User: How can a binder grip a surface where aromatic rings, which favor burial, lie among lysines, which favor water or polar partners? That is the problem at this site on MmcQ protein from Lactobacillaceae.

Target: MVTRQTIFDYIEDNYGVKPEYTFKSYPKYAALKNLQGKWFGLVMNVPREKLGLSGTAEVDVLDVKIDPELGSILREQPAYLAGYHMNKDHWLTILLDQVDDQTALQLLDGSYQLVTKKGSRLS

Starting minibinder, 69 residues: EPPLTEAEKAEVERIKARFRRIIRAMYKRFGRSGALDWLFEMVNLATNFKELKGLRELIEQELEFLEAN

Structure prediction before any mutation:
Amino acid sequence: MVTRQTIFDYIEDNYGVKPEYTFKSYPKYAALKNLQGKWFGLVMNVPREKLGLSGTAEVDVLDVKIDPELGSILREQPAYLAGYHMNKDHWLTILLDQVDDQTALQLLDGSYQLVTKKGSRLS
Amino acid sequence: EPPLTEAEKAEVERIKARFRRIIRAMYKRFGRSGALDWLFEMVNLATNFKELKGLRELIEQELEFLEAN
């Protein structure tokens, strides 16, 4: 299990950015943007039913950019969803209560690098 | 932050209509996706210029990806 606070501390410490709360109707939705304004992640609280899961409780998820080959492999595990993004090649939805800190932060860092190092093509 | 004027609310609705047209064109060109479905839902729910700025950024970022395919 990883918390949204762990994610926010990591991006501040390593990328010098803070979460932005862009959506008034969803005050907990946190945009993760690099210093150039490109989105490399989005933290959301989503009802399980909207993710195709049983129940109605809200769960925290992190959406990240991902290499399509890696995303295809990860989605074989229940912690990773493809159904929220039907074009599953370039986005991964991570269930934050089902992964550890290291795994989530490695995937987040991969997304940051994809967006930042290839910026103009991926932005 | 002060509430939007009626003129500003009308401008918000004009921008939302434009974003919906863009996303529909993206569906036609590139097919259905969860990313586009989510963006369409968020456009429909948007009520202010800050939300629209963020959604424009995301729509542009997604279009750039799709066009590079």
């Amino acid at each position: 299990m990883v918390t949204r606070q762990t994610i926010f501390d990591y991006i501040e410490d390593n990328y010098g950015v803070k979460p932005e709360y862009t959506f008034k109707s969803y005050p907990k939705y946190a945009a993760l943007k690099n210093l150039q304004g490109k989105w490399f992640g989005l933290v959301m609280n989503v009802p399980r039913e909207k993710l195709g899961l049983s129940g109605t409780a809200e769960v925290d998820v992190l959406d990240v950019k991902i290499d399509p080959e890696l995303g295809s492999i990860l989605r074989e595990q229940p912690a990773y969803l493809a159904g929220y993004h039907m074009n599953k090649d370039h986005w991964l939805t991570i269930l934050l209560d089902q992964v550890d800190d290291q795994t989530a932060l490695q995937l987040l860092d991969g997304s940051y690098q994809l967006v930042t190092k290839k910026g103009s093509r991926l932005s | 932050e002060p509430p939007l004027t009626e003129a500003e609310k009308a401008e918000v609705e004009r921008i939302k209509a434009r974003f919906r047209r863009i996303i529909r064109a993206m569906y036609k060109r590139f097919g259905r996706s969860g990313a586009l479905d989510w963006l369409f839902e968020m456009v429909n729910l948007a009520t202010n210029f800050k939300e629209l700025k963020g959604l424009r950024e995301l729509i542009e970022q997604e279009l750039e990806f799709l066009e590079a395919n």

Expert: It has to balance packing against polar contacts, and here it meets the site with helices 2 and 3. Every structure and outcome below is a computational prediction, without experimental confirmation. Each variant is compared with its parent, the best design so far.

User: Is the binder variant with E41W, E51L and G54F better, worse or tied?

Expert: Far worse, as predicted. In the parent, E51 on helix 3 lies against target F23 and K24 and hydrogen-bonds to the K24 backbone. E41 on helix 2 and G54 on helix 3 only graze the target. The variant has no reliable placement, and no single substitution can be blamed.

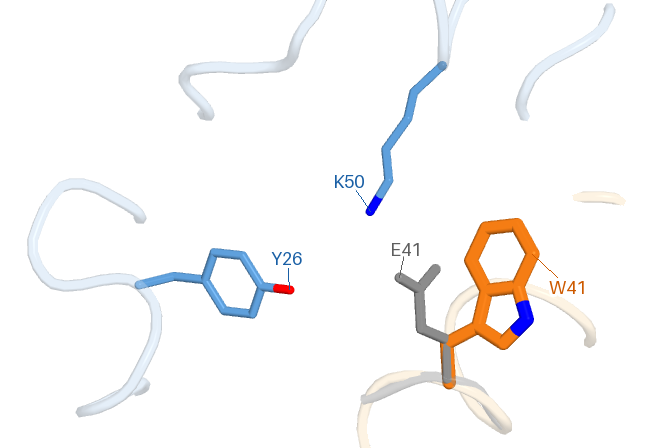
E41W is overlaid on the parent's pose, with the old side chain gray, the new one orange, and target Y26 and K50 blue. Each close-up shows one of several predicted models, with close polar atoms joined by dashes; the description keeps to bonds found in a majority of the models.

User: Are A25L, G34S and G54S together harmful or helpful?

Expert: Very helpful in the prediction, and this becomes the parent. S54 hydrogen-bonds to target T22 and K33 and rests against target W39, where glycine made little contact. Position 25 on helix 1 still has no lasting contact, and position 34 on helix 2 remains marginal. S54 is a plausible contributor, but the pose shifts and the three effects cannot be separated.

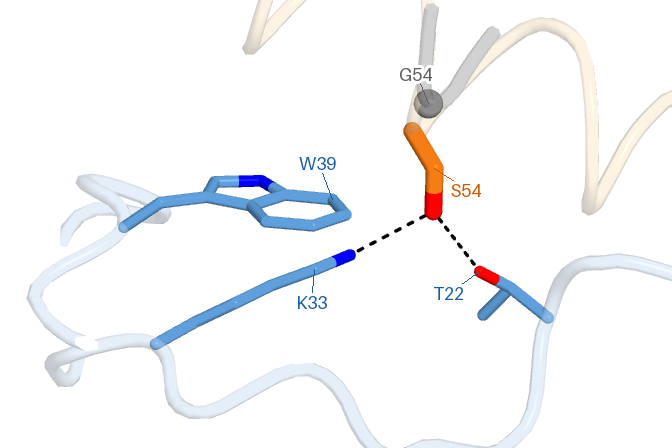
G54S is shown with target T22, K33 and W39.

User: Is binding lower or higher after N48D?

Expert: Predicted binding is lower. This loop position goes from no steady contact to a salt bridge with target K24, but the binder shifts and S54 loses its hydrogen bond to target K33. The rearrangement may cost more than the charge pair returns.

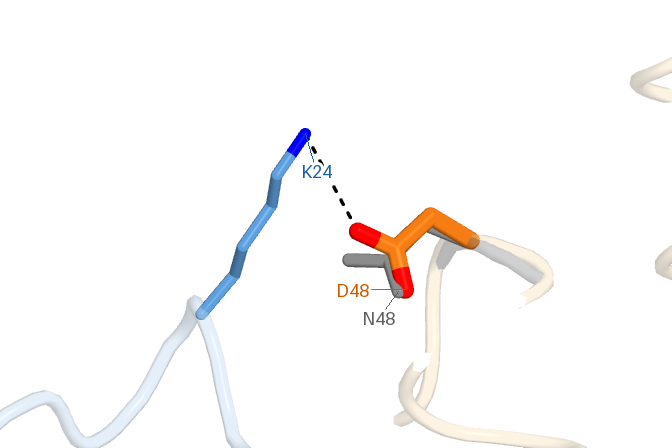
N48D appears beside target K24, with the parent overlaid on the new pose.

User: If built, would the W38Y variant beat the parent?

Expert: It is expected to fall far short. W38 on helix 2 nestles against target F23, Y29 and H85, hydrogen-bonding to H85. Tyrosine instead meets target Y29, W39, L42 and M44 in a shifted pose, suggesting that its phenol cannot reproduce the indole's fit.

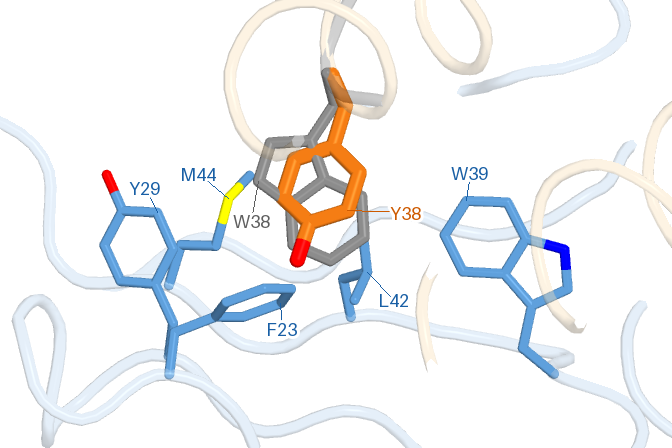
W38Y is shown among target F23, Y29, W39, L42 and M44, with the parent overlaid on the new pose.

User: Does binding get worse or better with W38F?

Expert: Worse, by prediction. Phenylalanine merely brushes target Y29. Its smaller ring has no hydrogen-bond donor, and the loss of tryptophan's packing and bond to target H85 probably explains the drop.

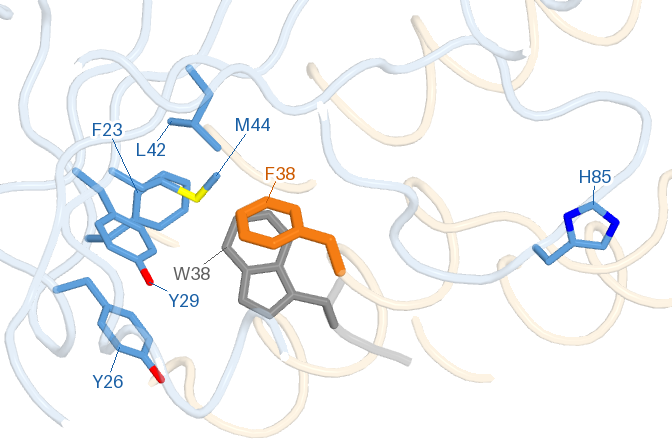
W38F is shown with target F23, Y29, H85 and their neighbors.

User: Tell me plainly whether M42F helps or harms.

Expert: It harms modelled binding. M42 on helix 2 lies against target F23 and Y26, while phenylalanine meets target F23, L42 and M44. The pose moves, and binder W38 loses target F23 and Y29. Flexible methionine seems to accommodate the neighboring tryptophan better than a rigid ring does.

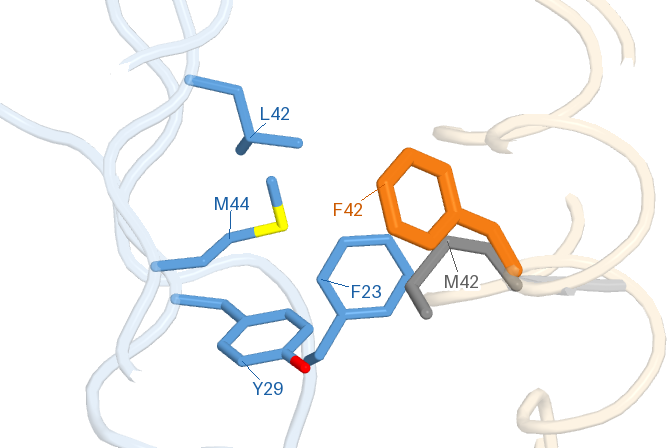
M42F appears with target F23, Y29, L42 and M44, with the parent overlaid on the new pose.

User: How would you tag L39K: better, worse or tie?

Expert: Better in the prediction, so K39 is carried forward. Leucine at this helix 2 position has no stable contact, and lysine only skims target H85 and M86. Binder W38 gains packing against target L42, and binder E51 against target F23. The benefit may be indirect, as lysine's own contacts hardly explain it.

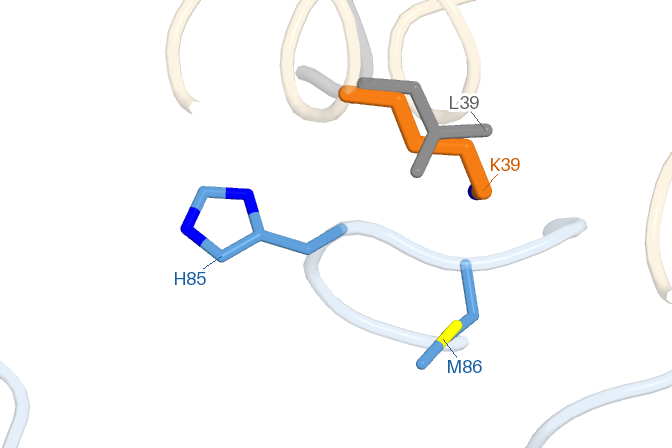
L39K is shown with target H85 and M86.

User: Is E57Q harmful or helpful?

Expert: Neither, as computed, so the parent keeps E57. On helix 3, this glutamate forms a salt bridge with target K33 and a hydrogen bond with target W39. Glutamine gives up both, but hydrogen-bonds to K33 and retains the packing against target K33 and G37. The charge itself appears dispensable.

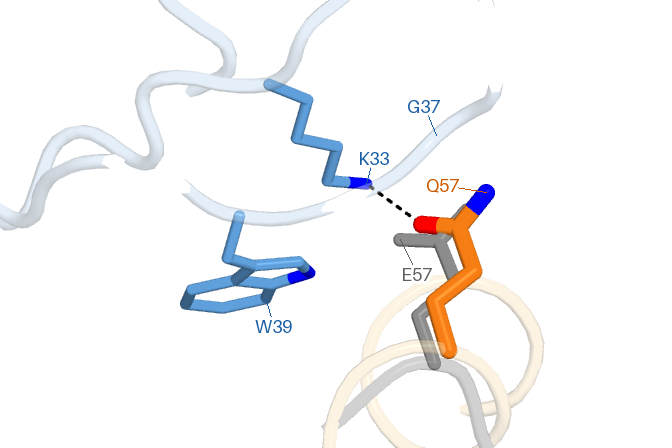
E57Q is shown with target K33, G37 and W39.

User: Does W38S leave binding lower or higher?

Expert: Much lower, by prediction. Serine still touches and hydrogen-bonds to target H85, but tryptophan's contacts with target F23, Y29 and L42 vanish. The hydrogen bond alone is apparently no substitute for a broad ring.

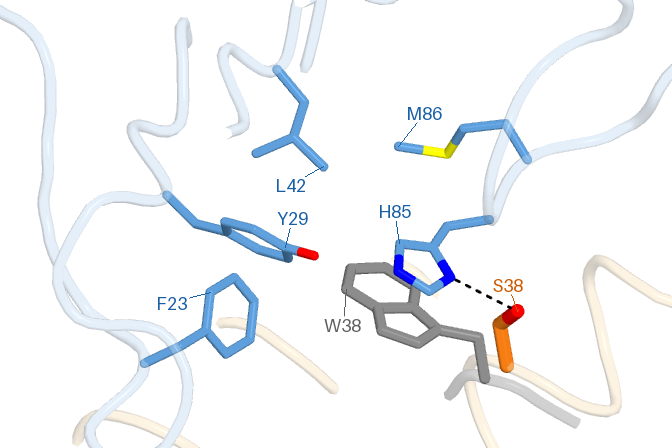
W38S is shown with target F23, Y29, L42, H85 and M86.

User: Would an S54F variant outdo the parent?

Expert: No, it is predicted to trail badly. Phenylalanine contacts target E20, T22, F23 and W39 but cannot make serine's hydrogen bonds to target T22 and K33. Binder E57 also stops packing against K33. This spot seems to suit a small polar group more than hydrophobic bulk.

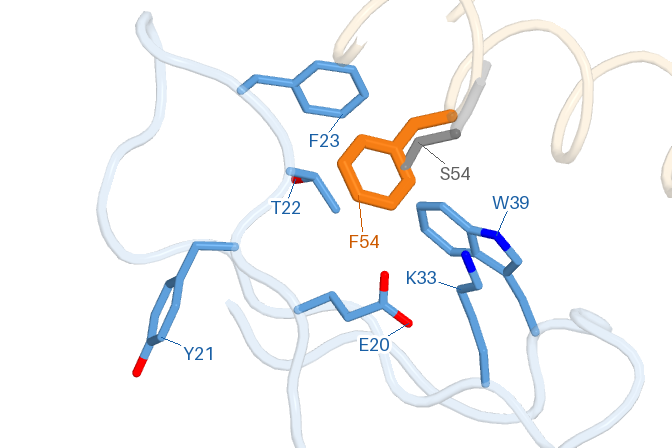
S54F is shown with target E20, Y21, T22, F23, K33 and W39.

User: With E57N, does binding get worse or better?

Expert: Much worse, as modelled. Asparagine touches target G37 and hydrogen-bonds to its backbone, but loses glutamate's links to target K33 and W39. Since glutamine, one methylene longer, is tolerated, reaching K33 probably matters more than charge.

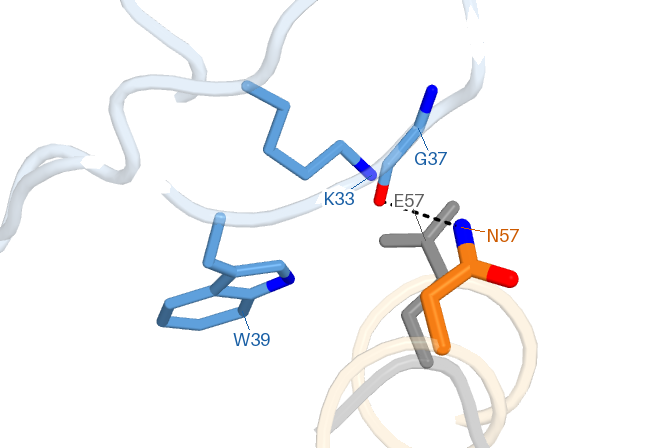
E57N is shown with target K33, G37 and W39.

User: Does K50R help or harm?

Expert: Neither, really, in the prediction, and K50 stays. Both residues lean on target T22 from helix 3, so one long, flexible cation seems as good as the other.

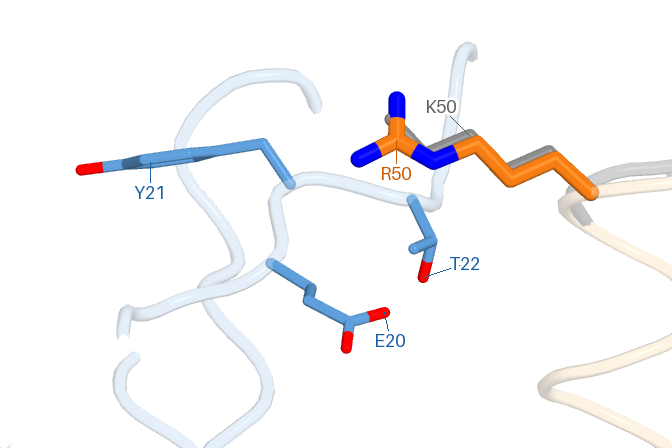
K50R is shown with target E20, Y21 and T22.

User: Is Q61I better, worse or a tie?

Expert: The computed result is worse. Q61 on helix 3 lies along target K38 and W39 and hydrogen-bonds to the W39 backbone. Isoleucine retains only the W39 packing, and binder E64 loses its salt bridge to target K38. New contacts elsewhere apparently fail to offset these losses.

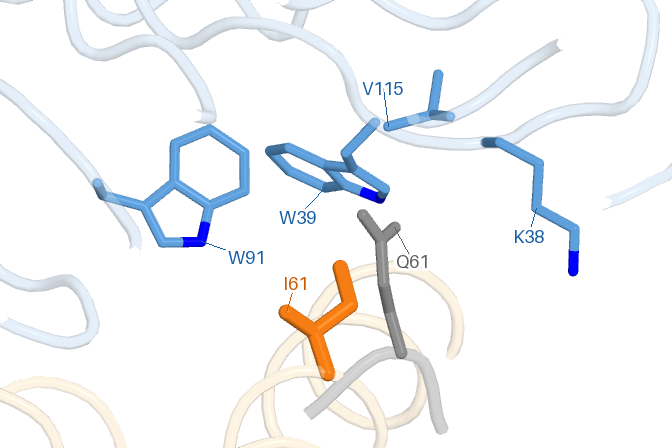
Q61I is shown with target K38, W39, W91 and V115.

User: Is K50F helpful or harmful?

Expert: Very harmful, according to the prediction. Lysine rests on target T22, but the variant has no dependable pose whose contacts could explain the drop. Given that arginine is tolerated, the position may need flexibility or positive charge.

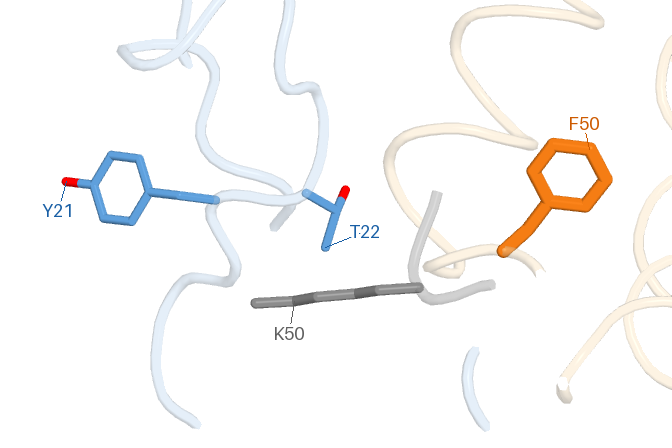
K50F is overlaid on the parent's pose beside target Y21 and T22.

User: Is binding lower or higher after A35M, E51Q and F65V?

Expert: Predicted binding is far lower. In the parent, A35 on helix 2 touches target M86, E51 engages target F23 and the K24 backbone, and F65 on helix 3 meets target N87 and H90. The variant cannot be placed with confidence, and each substitution's share is unknown.

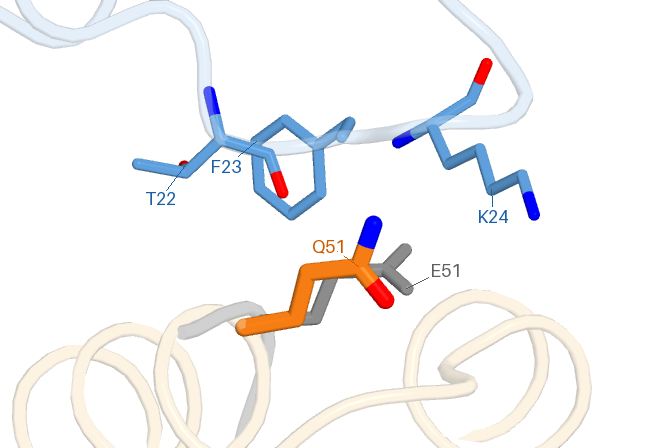
E51Q is overlaid on the parent's pose beside target T22, F23 and K24.

User: Would a variant with L55S, E57R and L58F beat the parent?

Expert: It is expected to do far worse. On the parent's helix 3, L55 covers target F23, L58 covers target W39, and E57 pairs with target K33. No trustworthy pose emerges for the variant. Lost packing, charge repulsion and crowding are all possible, but none is isolated.

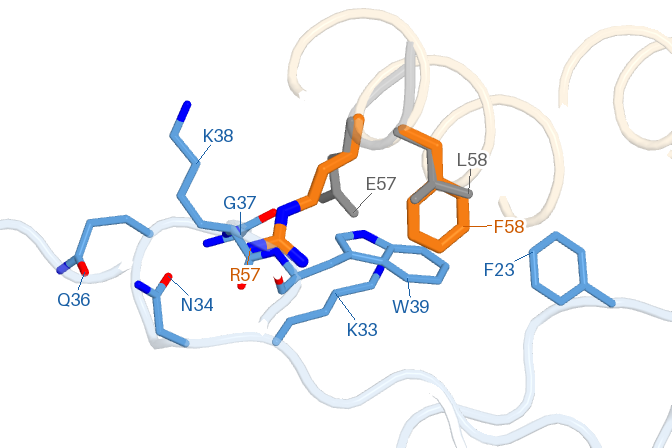
L58F and E57R are overlaid on the parent's pose near target F23, K33, G37 and W39.

User: Does A35I make binding worse or better?

Expert: Far worse, as computed. Isoleucine keeps alanine's contact with target M86 and adds target N87, yet binder E51 loses its packing with target F23, and binder S54 with target W39. The branched side chain may disturb how the helices seat.

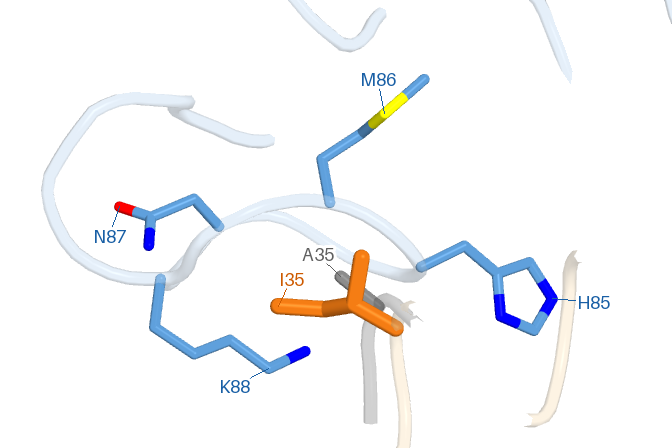
A35I is shown with target H85, M86, N87 and K88.

User: Plainly, does F65D help or harm?

Expert: It helps predicted binding and is kept. Like phenylalanine, aspartate lies against target N87 and H90. It adds a salt bridge to the target's own K65, a backbone hydrogen bond with H90 and a hydrogen bond to target W91. A carboxylate seems to satisfy polar partners that the ring cannot.

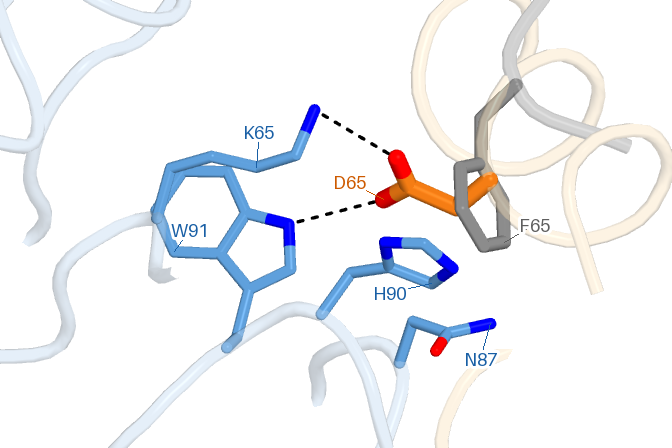
Binder F65D is shown with target K65, N87, H90 and W91.

User: Which design is best overall?

Expert: The one carrying A25L, G34S, L39K, G54S and F65D. It is predicted to be far better than the start, with a confidently modelled interface.

Final sequence: EPPLTEAEKAEVERIKARFRRIIRLMYKRFGRSSALDWKFEMVNLATNFKELKSLRELIEQELEDLEAN

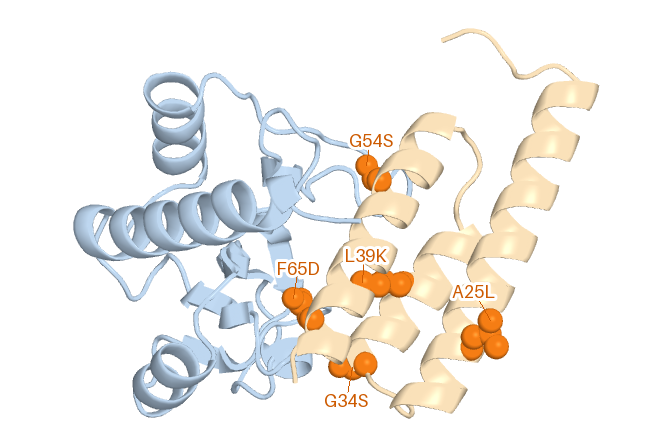
The final complex shows the target in pale blue and the binder in pale orange, with side chains that differ from the start as orange spheres.

User: What does this target want from a binder?

Expert: On binder helix 2, the predictions favor tryptophan at 38 against target F23, Y29 and H85, flanked by a small alanine at 35 and a flexible methionine at 42. Lysine is preferred to leucine at 39.

On helix 3, they favor lysine or arginine at 50, a small hydrogen-bonding serine at 54, and glutamate or glutamine at 57 to reach target K33. Glutamine suits 61, where it bonds to the target backbone, and aspartate suits 65, facing target K65 and W91. Binder E51, L55 and L58 also line the interface, though none is varied alone.

The predictions argue against shrinking 38, shortening 57, adding bulk at 35 or 54, placing phenylalanine at 42 or 50, and making 61 hydrophobic. Even a new salt bridge, as at 48, can come with a net loss when the pose shifts.